Client: The target is a cystatin domain-containing protein from Fagaceae.

Target sequence: MKALNCFYLLSLLTLSLYATAMGGTGVFLDKGGWQPIRDVKDPFIQTLGWISVTQHNKRTGPPLSFVEVFKADIRKDKGTYYRVDLTAKDRLVSKKYQAIILELEEGLDLMSFTPLGR

Starting minibinder: SQLEELLEQFEEFLEEIQRMIQKYQRRLQELEEEGEEGSEEAEEAEEQLRKYMRLYRRLEREKDRILQEYEEEEEEEEEEEEEERRRRRRRRR

Structure prediction before any mutation:
Amino acid sequence: MKALNCFYLLSLLTLSLYATAMGGTGVFLDKGGWQPIRDVKDPFIQTLGWISVTQHNKRTGPPLSFVEVFKADIRKDKGTYYRVDLTAKDRLVSKKYQAIILELEEGLDLMSFTPLGR
Amino acid sequence: SQLEELLEQFEEFLEEIQRMIQKYQRRLQELEEEGEEGSEEAEEAEEQLRKYMRLYRRLEREKDRILQEYEEEEEEEEEEEEEERRRRRRRRR
């Protein structure tokens, strides 16, 4: 068995820290629902997409190749959540996925990684 | 190798984040020289700088964890192969 569990354990340890992250997108939110991020090409947002694919690849095979984030949303609710819609290649076929990432002071946790329908 | 490609991608993203850090460091220096240290522009640049610095640290840690896990998996696989060879030798006798 080659499953890596160390990244999960370290990420779980960071979940105990609820710090309000400084918003890096210039979006000012109430505590409500998701608010769109206008500049999805911001290197911060693109990096979140790439990290999501990288962490997904550690859990599953075959690995996906990150292409880009094309839509992103932010939600502040006991932590900062990012929802990114991204394109990644499954071998040679481009597919779309949605990742939800929780940003805490000490870590970034991939909360979900799901195919966008077709 | 896939590990080498992943490490190259880490380096590419870290370089882009470093450029953003340098961009906001320069912006803050410019605003200081203009007497705008407490302005909305300065507060925005400080927030951006902190955001990118946190991201840089997290990517560095993630890269280090991946390298450590890869080394641990190689050690475990080598130990399993050596134990399997020992079992095979014992069965042949």

Consultant: All structures and binding outcomes here are computed predictions, not measurements.

Client: What does Tyr52→Leu do to the binder? The tyrosine rests on the target's Pro43 and Phe44, and hydrogen-bonds to Asp42 and the Phe44 backbone.

Consultant: Predicted affinity decreases sharply, and no reliable binding arrangement emerges. Leucine has neither ring nor hydroxyl, so it probably cannot replace that combination of packing and hydrogen bonding. The starting design stays.

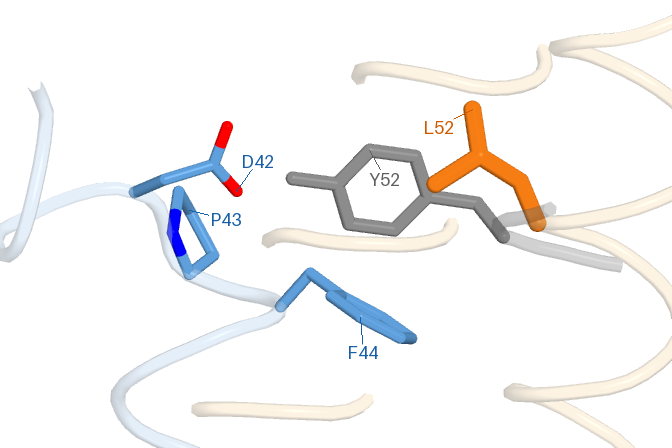
Tyr52→Leu beside target Asp42, Pro43 and Phe44, with the old side chain gray, the new one orange and target residues blue. In every panel, a dashed line is a polar contact in that particular model; the text follows the consensus of the predictions, so the two can differ.

Client: What about Met20→Ala + Gln48→His + Arg61→Ala + Glu62→Asp? Met20 touches target Pro43, Gln48 has no steady partner, and Arg61 and Glu62 hydrogen-bond to the target's Glu106 backbone and Gln55, respectively.

Consultant: This variant comes out behind in the prediction. None of the new residues holds a contact, the binder shifts, and its Lys51 loses a salt bridge to target Asp42. The shortened side chains may simply fail to reach.

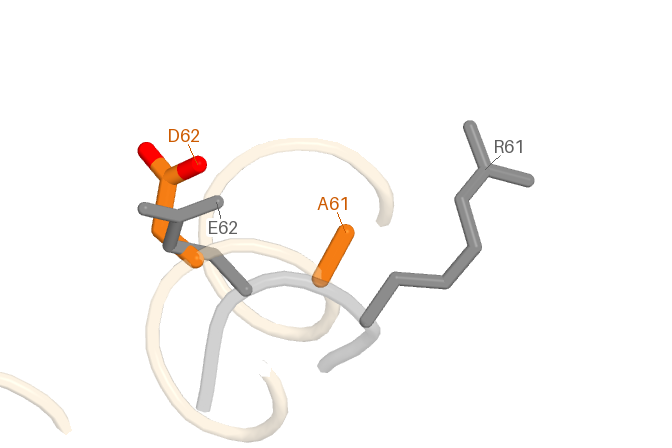
Glu62→Asp and Arg61→Ala, with the old binder overlaid on the new pose and no target residue close enough to draw.

Client: And Lys63→Met, where the lysine makes no lasting target contact?

Consultant: It is predicted to be advantageous and gives the best design so far. Met63 only grazes target Trp50, but the binder repositions: Leu6 meets Trp50, while Glu5 and Gln9 hydrogen-bond to the target's Ser65 and Phe66 backbone. These gains plausibly outweigh the loss of Lys51's salt bridge to target Asp42.

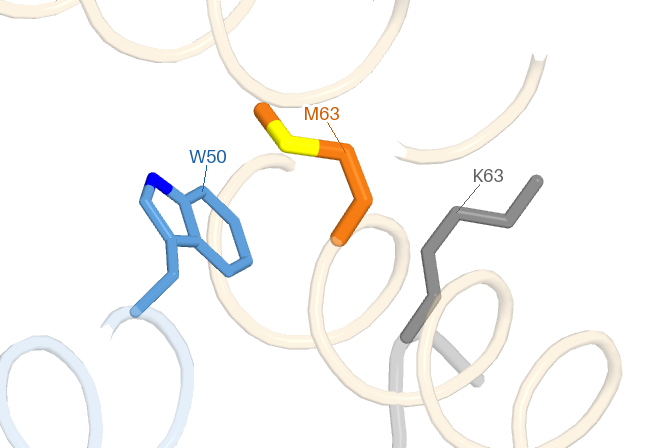
Lys63→Met beside target Trp50.

Client: On that background, how does Glu16→Gln + Ile17→Leu + Gln48→Ala + Arg58→Ile fare? Glu16 touches target Pro43, Ile17 target Thr47, and Arg58 target Ile51 and Leu108. Gln48 is unengaged.

Consultant: Predicted affinity increases, so all four join Met63 in the best design so far. Gln16 and Leu17 lie against target Pro43, and Ile58 against target Gly107 and Leu108. Binder Leu59 gains target Ile51 and Arg61 bonds to the target's Glu106 backbone, although Glu62 leaves target Gln55. Isoleucine may suit that nonpolar patch better than arginine, but no substitution can be credited alone.

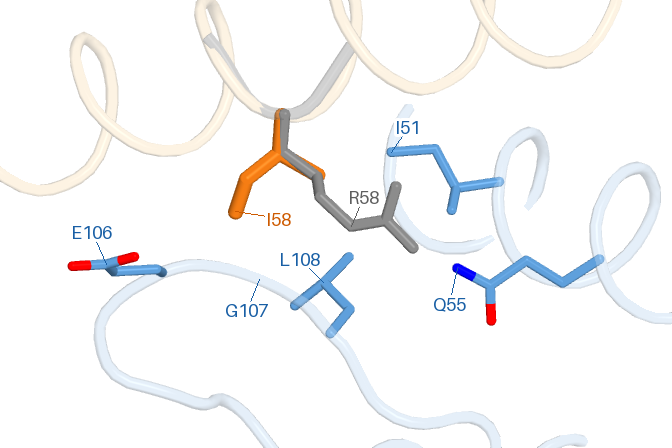
Arg58→Ile among target Ile51, Gln55, Glu106, Gly107 and Leu108.

Client: Consider Glu5→Asp + Arg54→Met + Leu55→Val + Met63→Gln. Glu5 hydrogen-bonds to target Ser65, Arg54 pairs with target Glu103, Leu55 covers target Phe44 and Thr47, and Met63 brushes target Trp50.

Consultant: That is expected to be a weaker binder. In a shifted pose, Asp5 and Gln63 lack steady contacts. Met54 lies against the target around Glu103 and Leu108, and Val55 adds target Ile51. The extra packing apparently fails to offset the lost polar interactions and a close approach between like charges, binder Glu47 and target Glu103.

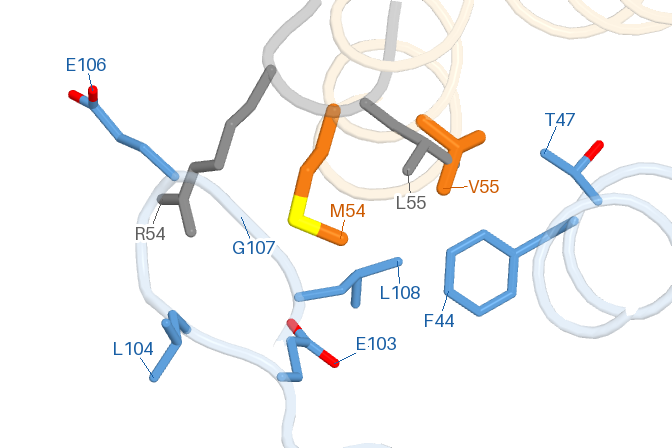
Arg54→Met and Leu55→Val near target Phe44, Thr47, Glu103 and Leu108.

Client: What if the partner of target Glu103 changes alone, with Arg54→Lys?

Consultant: It is predicted to be tolerated, without a gain, so arginine stays. Lysine keeps the salt bridge and hydrogen-bonds to the backbone of target Leu104 and Glu105. Either positive side chain seems to serve beside this acidic stretch.

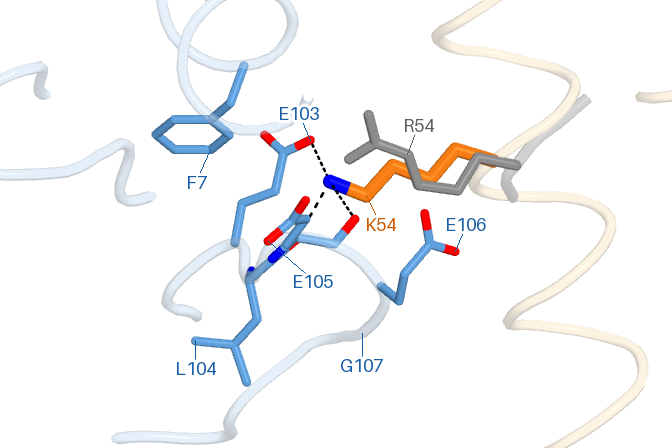
Arg54→Lys near target Glu103, Leu104 and Glu105, with the old binder overlaid on the new pose.

Client: How about Phe13→Leu + Leu55→Ile + Leu59→Gln + Arg65→Glu? Phe13 contacts target Gln46, Thr47, Trp50 and Phe66, and Leu55 target Phe44 and Thr47. Leu59 meets target Thr47, Trp50 and Ile51, while Arg65 lies against target Lys58.

Consultant: The variant falls far behind in the prediction. The binder shifts, placing Leu13 on target Trp50, Ile51 and Thr54, and Ile55 on target Phe44 and Leu108. Gln59 bonds to target Gln55 and Glu65 pairs with target Lys58, but Leu6's packing and Gln9's hydrogen bond with target Trp50 disappear. Disrupted hydrophobic packing around that tryptophan is a likely cause.

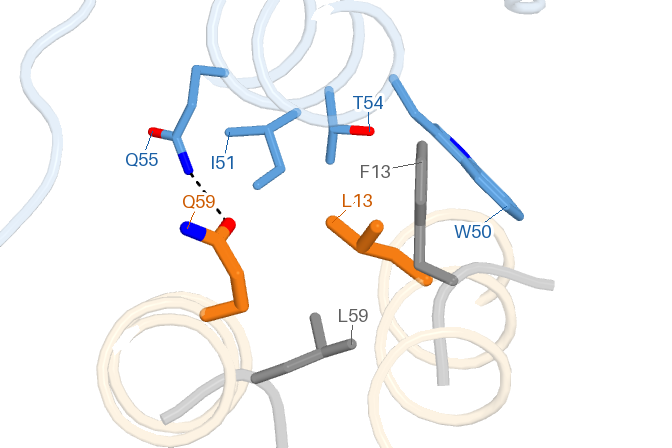
Phe13→Leu and Leu59→Gln near target Trp50, Ile51, Thr54 and Gln55, with the old binder overlaid on the new pose.

Client: And Phe13→Asn alone, replacing the ring that spans target Gln46, Thr47, Trp50 and Phe66?

Consultant: Predicted affinity decreases. Asn13 hydrogen-bonds to Thr47 and still touches Trp50, but the pose moves and binder Glu5, Leu6 and Gln9 lose contacts. A small polar group probably cannot fill the space the ring occupies.

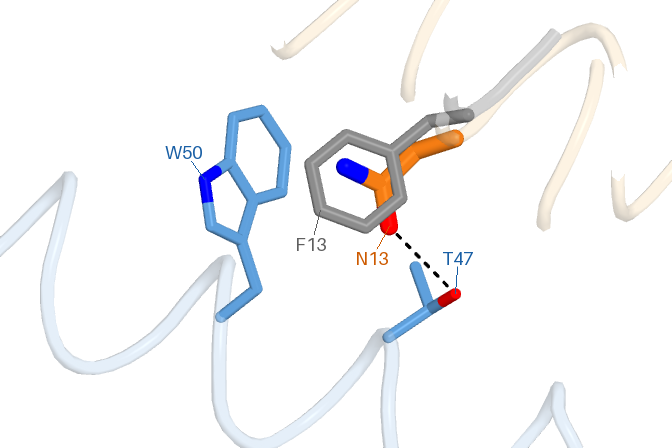
Phe13→Asn beside target Thr47 and Trp50, with the old binder overlaid on the new pose.

Client: What happens with Lys51→Glu + Leu55→Met + Ile58→Gly + Leu59→Phe? Lys51 and Leu55 share target Phe44, Ile58 covers target Gly107 and Leu108, and Leu59 meets target Thr47, Trp50 and Ile51.

Consultant: This is predicted to be severely damaging, and the binder cannot be placed reliably. Glycine removes packing and tends to loosen helices, while phenylalanine may crowd the target's helix, though the individual effects are unresolved.

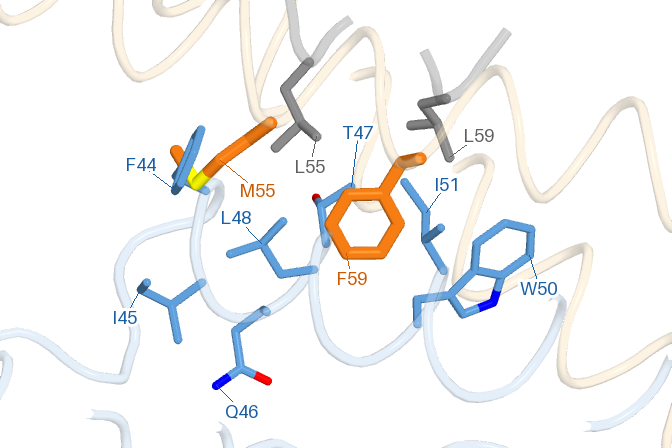
Leu55→Met and Leu59→Phe overlaid on the earlier pose, near target Phe44, Thr47, Trp50 and Ile51.

Client: Binder Phe10 leans on target Trp50. What does Phe10→Tyr do?

Consultant: Predicted affinity is essentially unchanged, and phenylalanine stays. Tyrosine makes the same contact, suggesting that the ring does the work and the hydroxyl adds little.

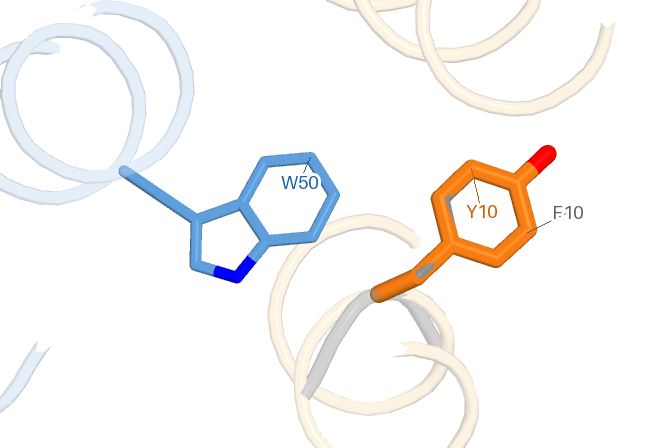
Phe10→Tyr beside target Trp50.

Client: Take Leu6→Val + Lys51→Pro + Leu59→Ile + Arg61→Lys. Both leucines touch target Trp50, Lys51 touches target Phe44, and Arg61 bonds to the target's Glu106 backbone.

Consultant: A much weaker binder is expected. Ile59 keeps leucine's partners and Pro51 meets target Tyr8 and Phe44, but the pose shifts, Val6 disengages and Lys61 scarcely reaches target Glu106. Proline may distort the binder's second helix, compounding those losses.

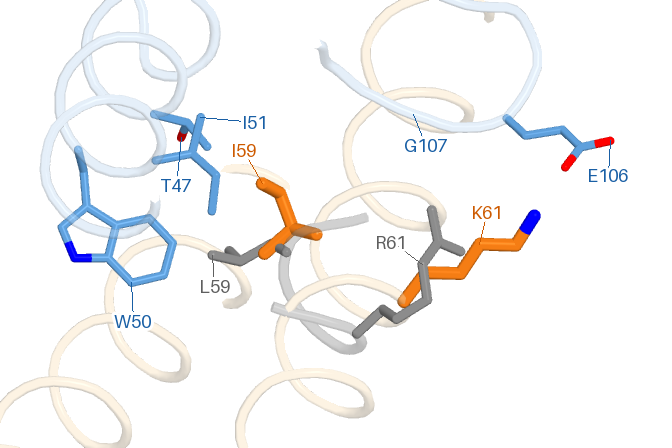
Leu59→Ile and Arg61→Lys near target Thr47, Trp50, Ile51 and Glu106.

Client: What of Phe13→Tyr + Glu47→Asp + Tyr52→Phe + Arg65→Asn? Phe13 sits in the patch around target Trp50, Glu47 has no steady partner, Tyr52 bonds to target Asp42, and Arg65 adjoins target Lys58.

Consultant: It comes out behind in the prediction. The binder moves, Tyr13 retains only target Thr47 and Trp50, and Asp47 and Asn65 make no lasting contact. Phe52 rests on target Pro43 and Phe44 without the Asp42 bond. Adding one hydroxyl or removing the other could each contribute.

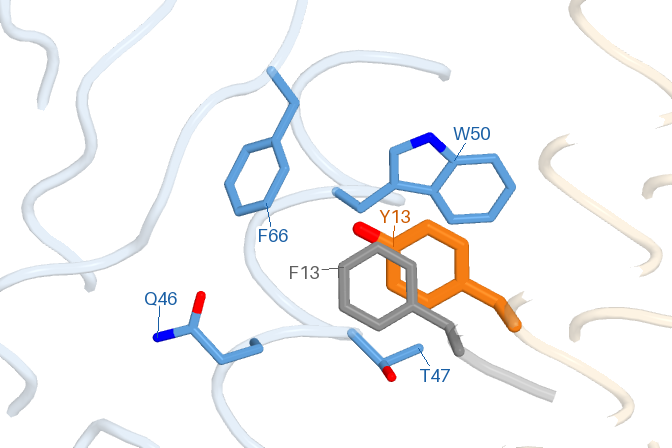
Phe13→Tyr among target Gln46, Thr47, Trp50 and Phe66.

Client: Binder Glu44 has no steady target contact. How does Glu44→Ala fare?

Consultant: The prediction is level, and the substitution is not kept. Alanine finds no partner either, so this position probably contributes little to the interface.

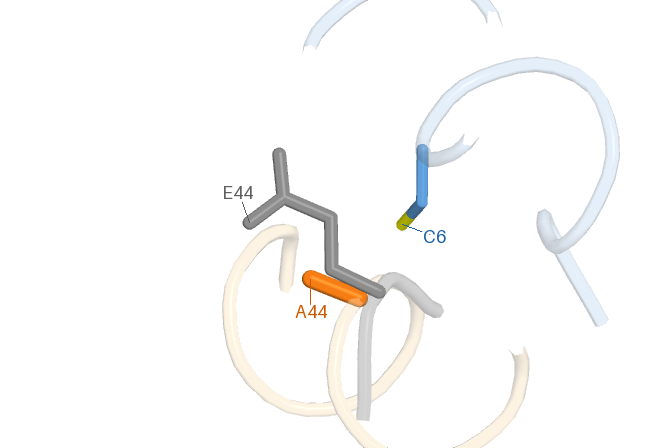
Glu44→Ala with target Cys6, the old binder overlaid on the new pose.

Client: And Arg65→Glu alone? The arginine lies against target Lys58, another positive charge.

Consultant: It is predicted to be tolerated but no better, so arginine remains. Glu65 turns a like-charge contact into a salt bridge, and the contacts do not explain why that brings no gain.

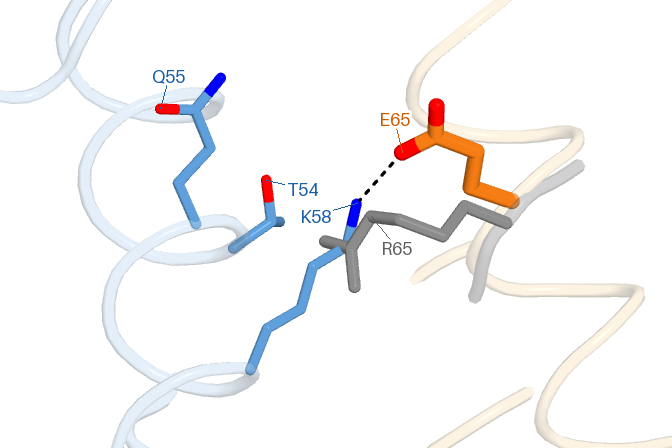
Arg65→Glu near target Thr54, Gln55 and Lys58.

Client: What about Tyr52→Lys? In the best design so far, the tyrosine bonds to target Asp42 and lies against it and Phe44.

Consultant: Predicted affinity decreases. Lys52 touches Phe44 but forms no salt bridge with Asp42, and binder Leu59 loses target Ile51. As with leucine here, the missing ring and hydroxyl are the likely reason.

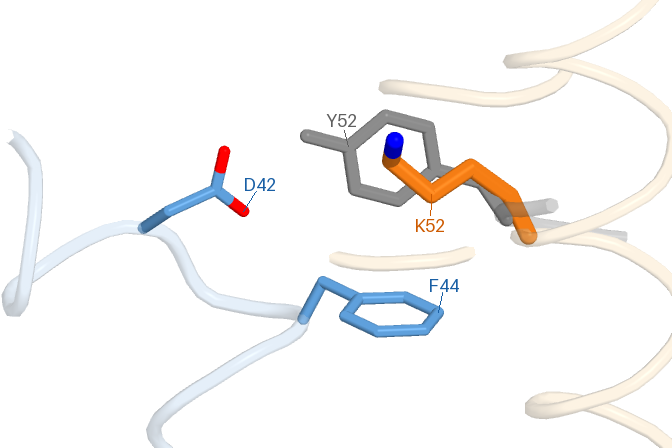
Tyr52→Lys beside target Asp42 and Phe44.

Client: How about Glu74→Tyr, at a binder position with no steady target partner?

Consultant: Expected binding stays about the same, and glutamate is retained. The tyrosine also makes no contact, presumably because it lies too far along the helix.

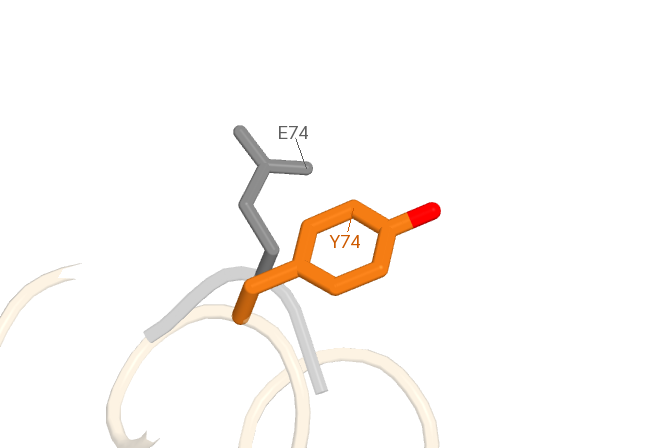
Glu74→Tyr, with no target residue close enough to draw.

Client: Consider Phe13→His + Tyr52→Ile + Leu55→Glu + Glu69→Tyr. Between them, the first three cover the target's Asp42, Phe44, Thr47 and Trp50, while Glu69 just brushes target Lys58.

Consultant: Predicted affinity drops steeply, with no dependable pose. Replacing two interface rings while putting a charge against target Phe44 probably dismantles the hydrophobic center.

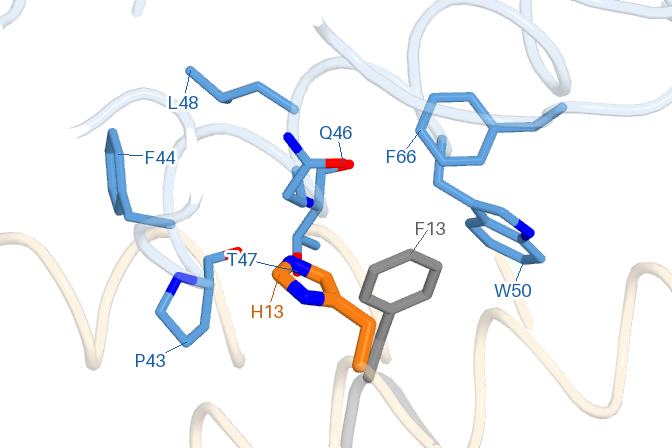
Phe13→His overlaid on the earlier pose, near target Gln46, Thr47, Trp50 and Phe66.

Client: And Leu17→Arg + Met20→Trp + Lys51→Leu + Leu55→Gln? The first two rest on target Pro43 and the others on target Phe44, with Leu55 also reaching target Thr47.

Consultant: This comes out far behind in the prediction, and no convincing complex forms. Charge and bulk near Pro43, together with a polar group against Phe44, may be a poor match for those nonpolar surfaces.

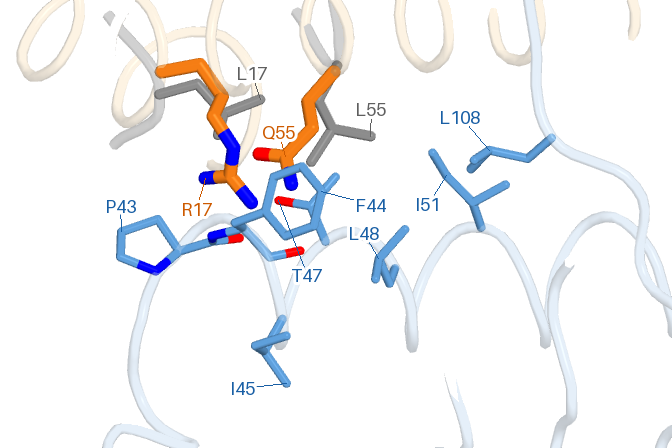
Leu55→Gln and Leu17→Arg overlaid on the earlier pose, near target Pro43, Phe44 and Thr47.

Client: What does Lys51→Ala do, given that the lysine touches target Phe44?

Consultant: It is predicted to be tolerated, though it is not adopted. Ala51 only skims the target's Leu17 and Phe44, and binder Leu59 loses target Ile51. The long side chain at binder position 51 therefore seems dispensable.

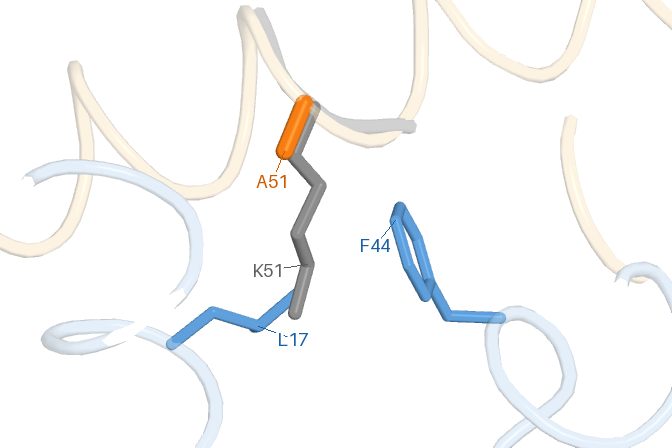
Lys51→Ala near target Leu17 and Phe44, with the old binder overlaid on the new pose.

Client: Which design is best overall?

Consultant: The one carrying Glu16→Gln + Ile17→Leu + Gln48→Ala + Arg58→Ile + Lys63→Met. It is expected to be a much stronger binder than the start, and its interface is confidently predicted.

Final sequence: SQLEELLEQFEEFLEQLQRMIQKYQRRLQELEEEGEEGSEEAEEAEEALRKYMRLYRILEREMDRILQEYEEEEEEEEEEEEEERRRRRRRRR

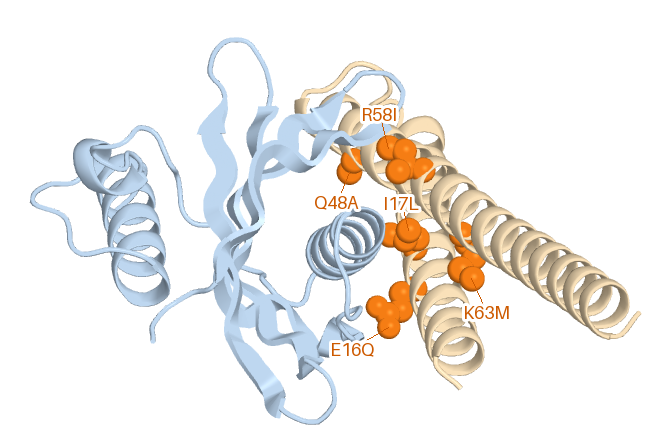
The final complex, with the target pale blue, the binder pale orange and side chains that differ from the start as orange spheres.

Client: So what does this target want from a binder?

Consultant: The predictions favor two helices presenting a hydrophobic face to the target's Pro43, Phe44, Thr47, Trp50 and Ile51. Single substitutions make the clearest case for binder Phe13, a nonpolar ring against target Thr47 and Trp50, and Tyr52, which combines packing on target Phe44 with a hydrogen bond to Asp42. Binder position 10 accepts phenylalanine or tyrosine. Leucines at 6, 17, 55 and 59 and isoleucine at 58 also appear suitable, though that evidence comes from combined substitutions. Methionine is favored over lysine at 63, perhaps through its effect on the pose.

Around that core, the favored design has binder Glu5, Gln9, Arg61 and Glu62 making hydrogen bonds, and a positive residue at 54 facing target Glu103. Pairing a charge with target Lys58 brings no predicted gain, nor do the substitutions at binder positions 44 and 74. The predictions argue against removing the rings at 13 and 52 and, less directly, against polar residues at 55 and 59, shortened hydrogen-bonding side chains, and proline or glycine within the contacting helix.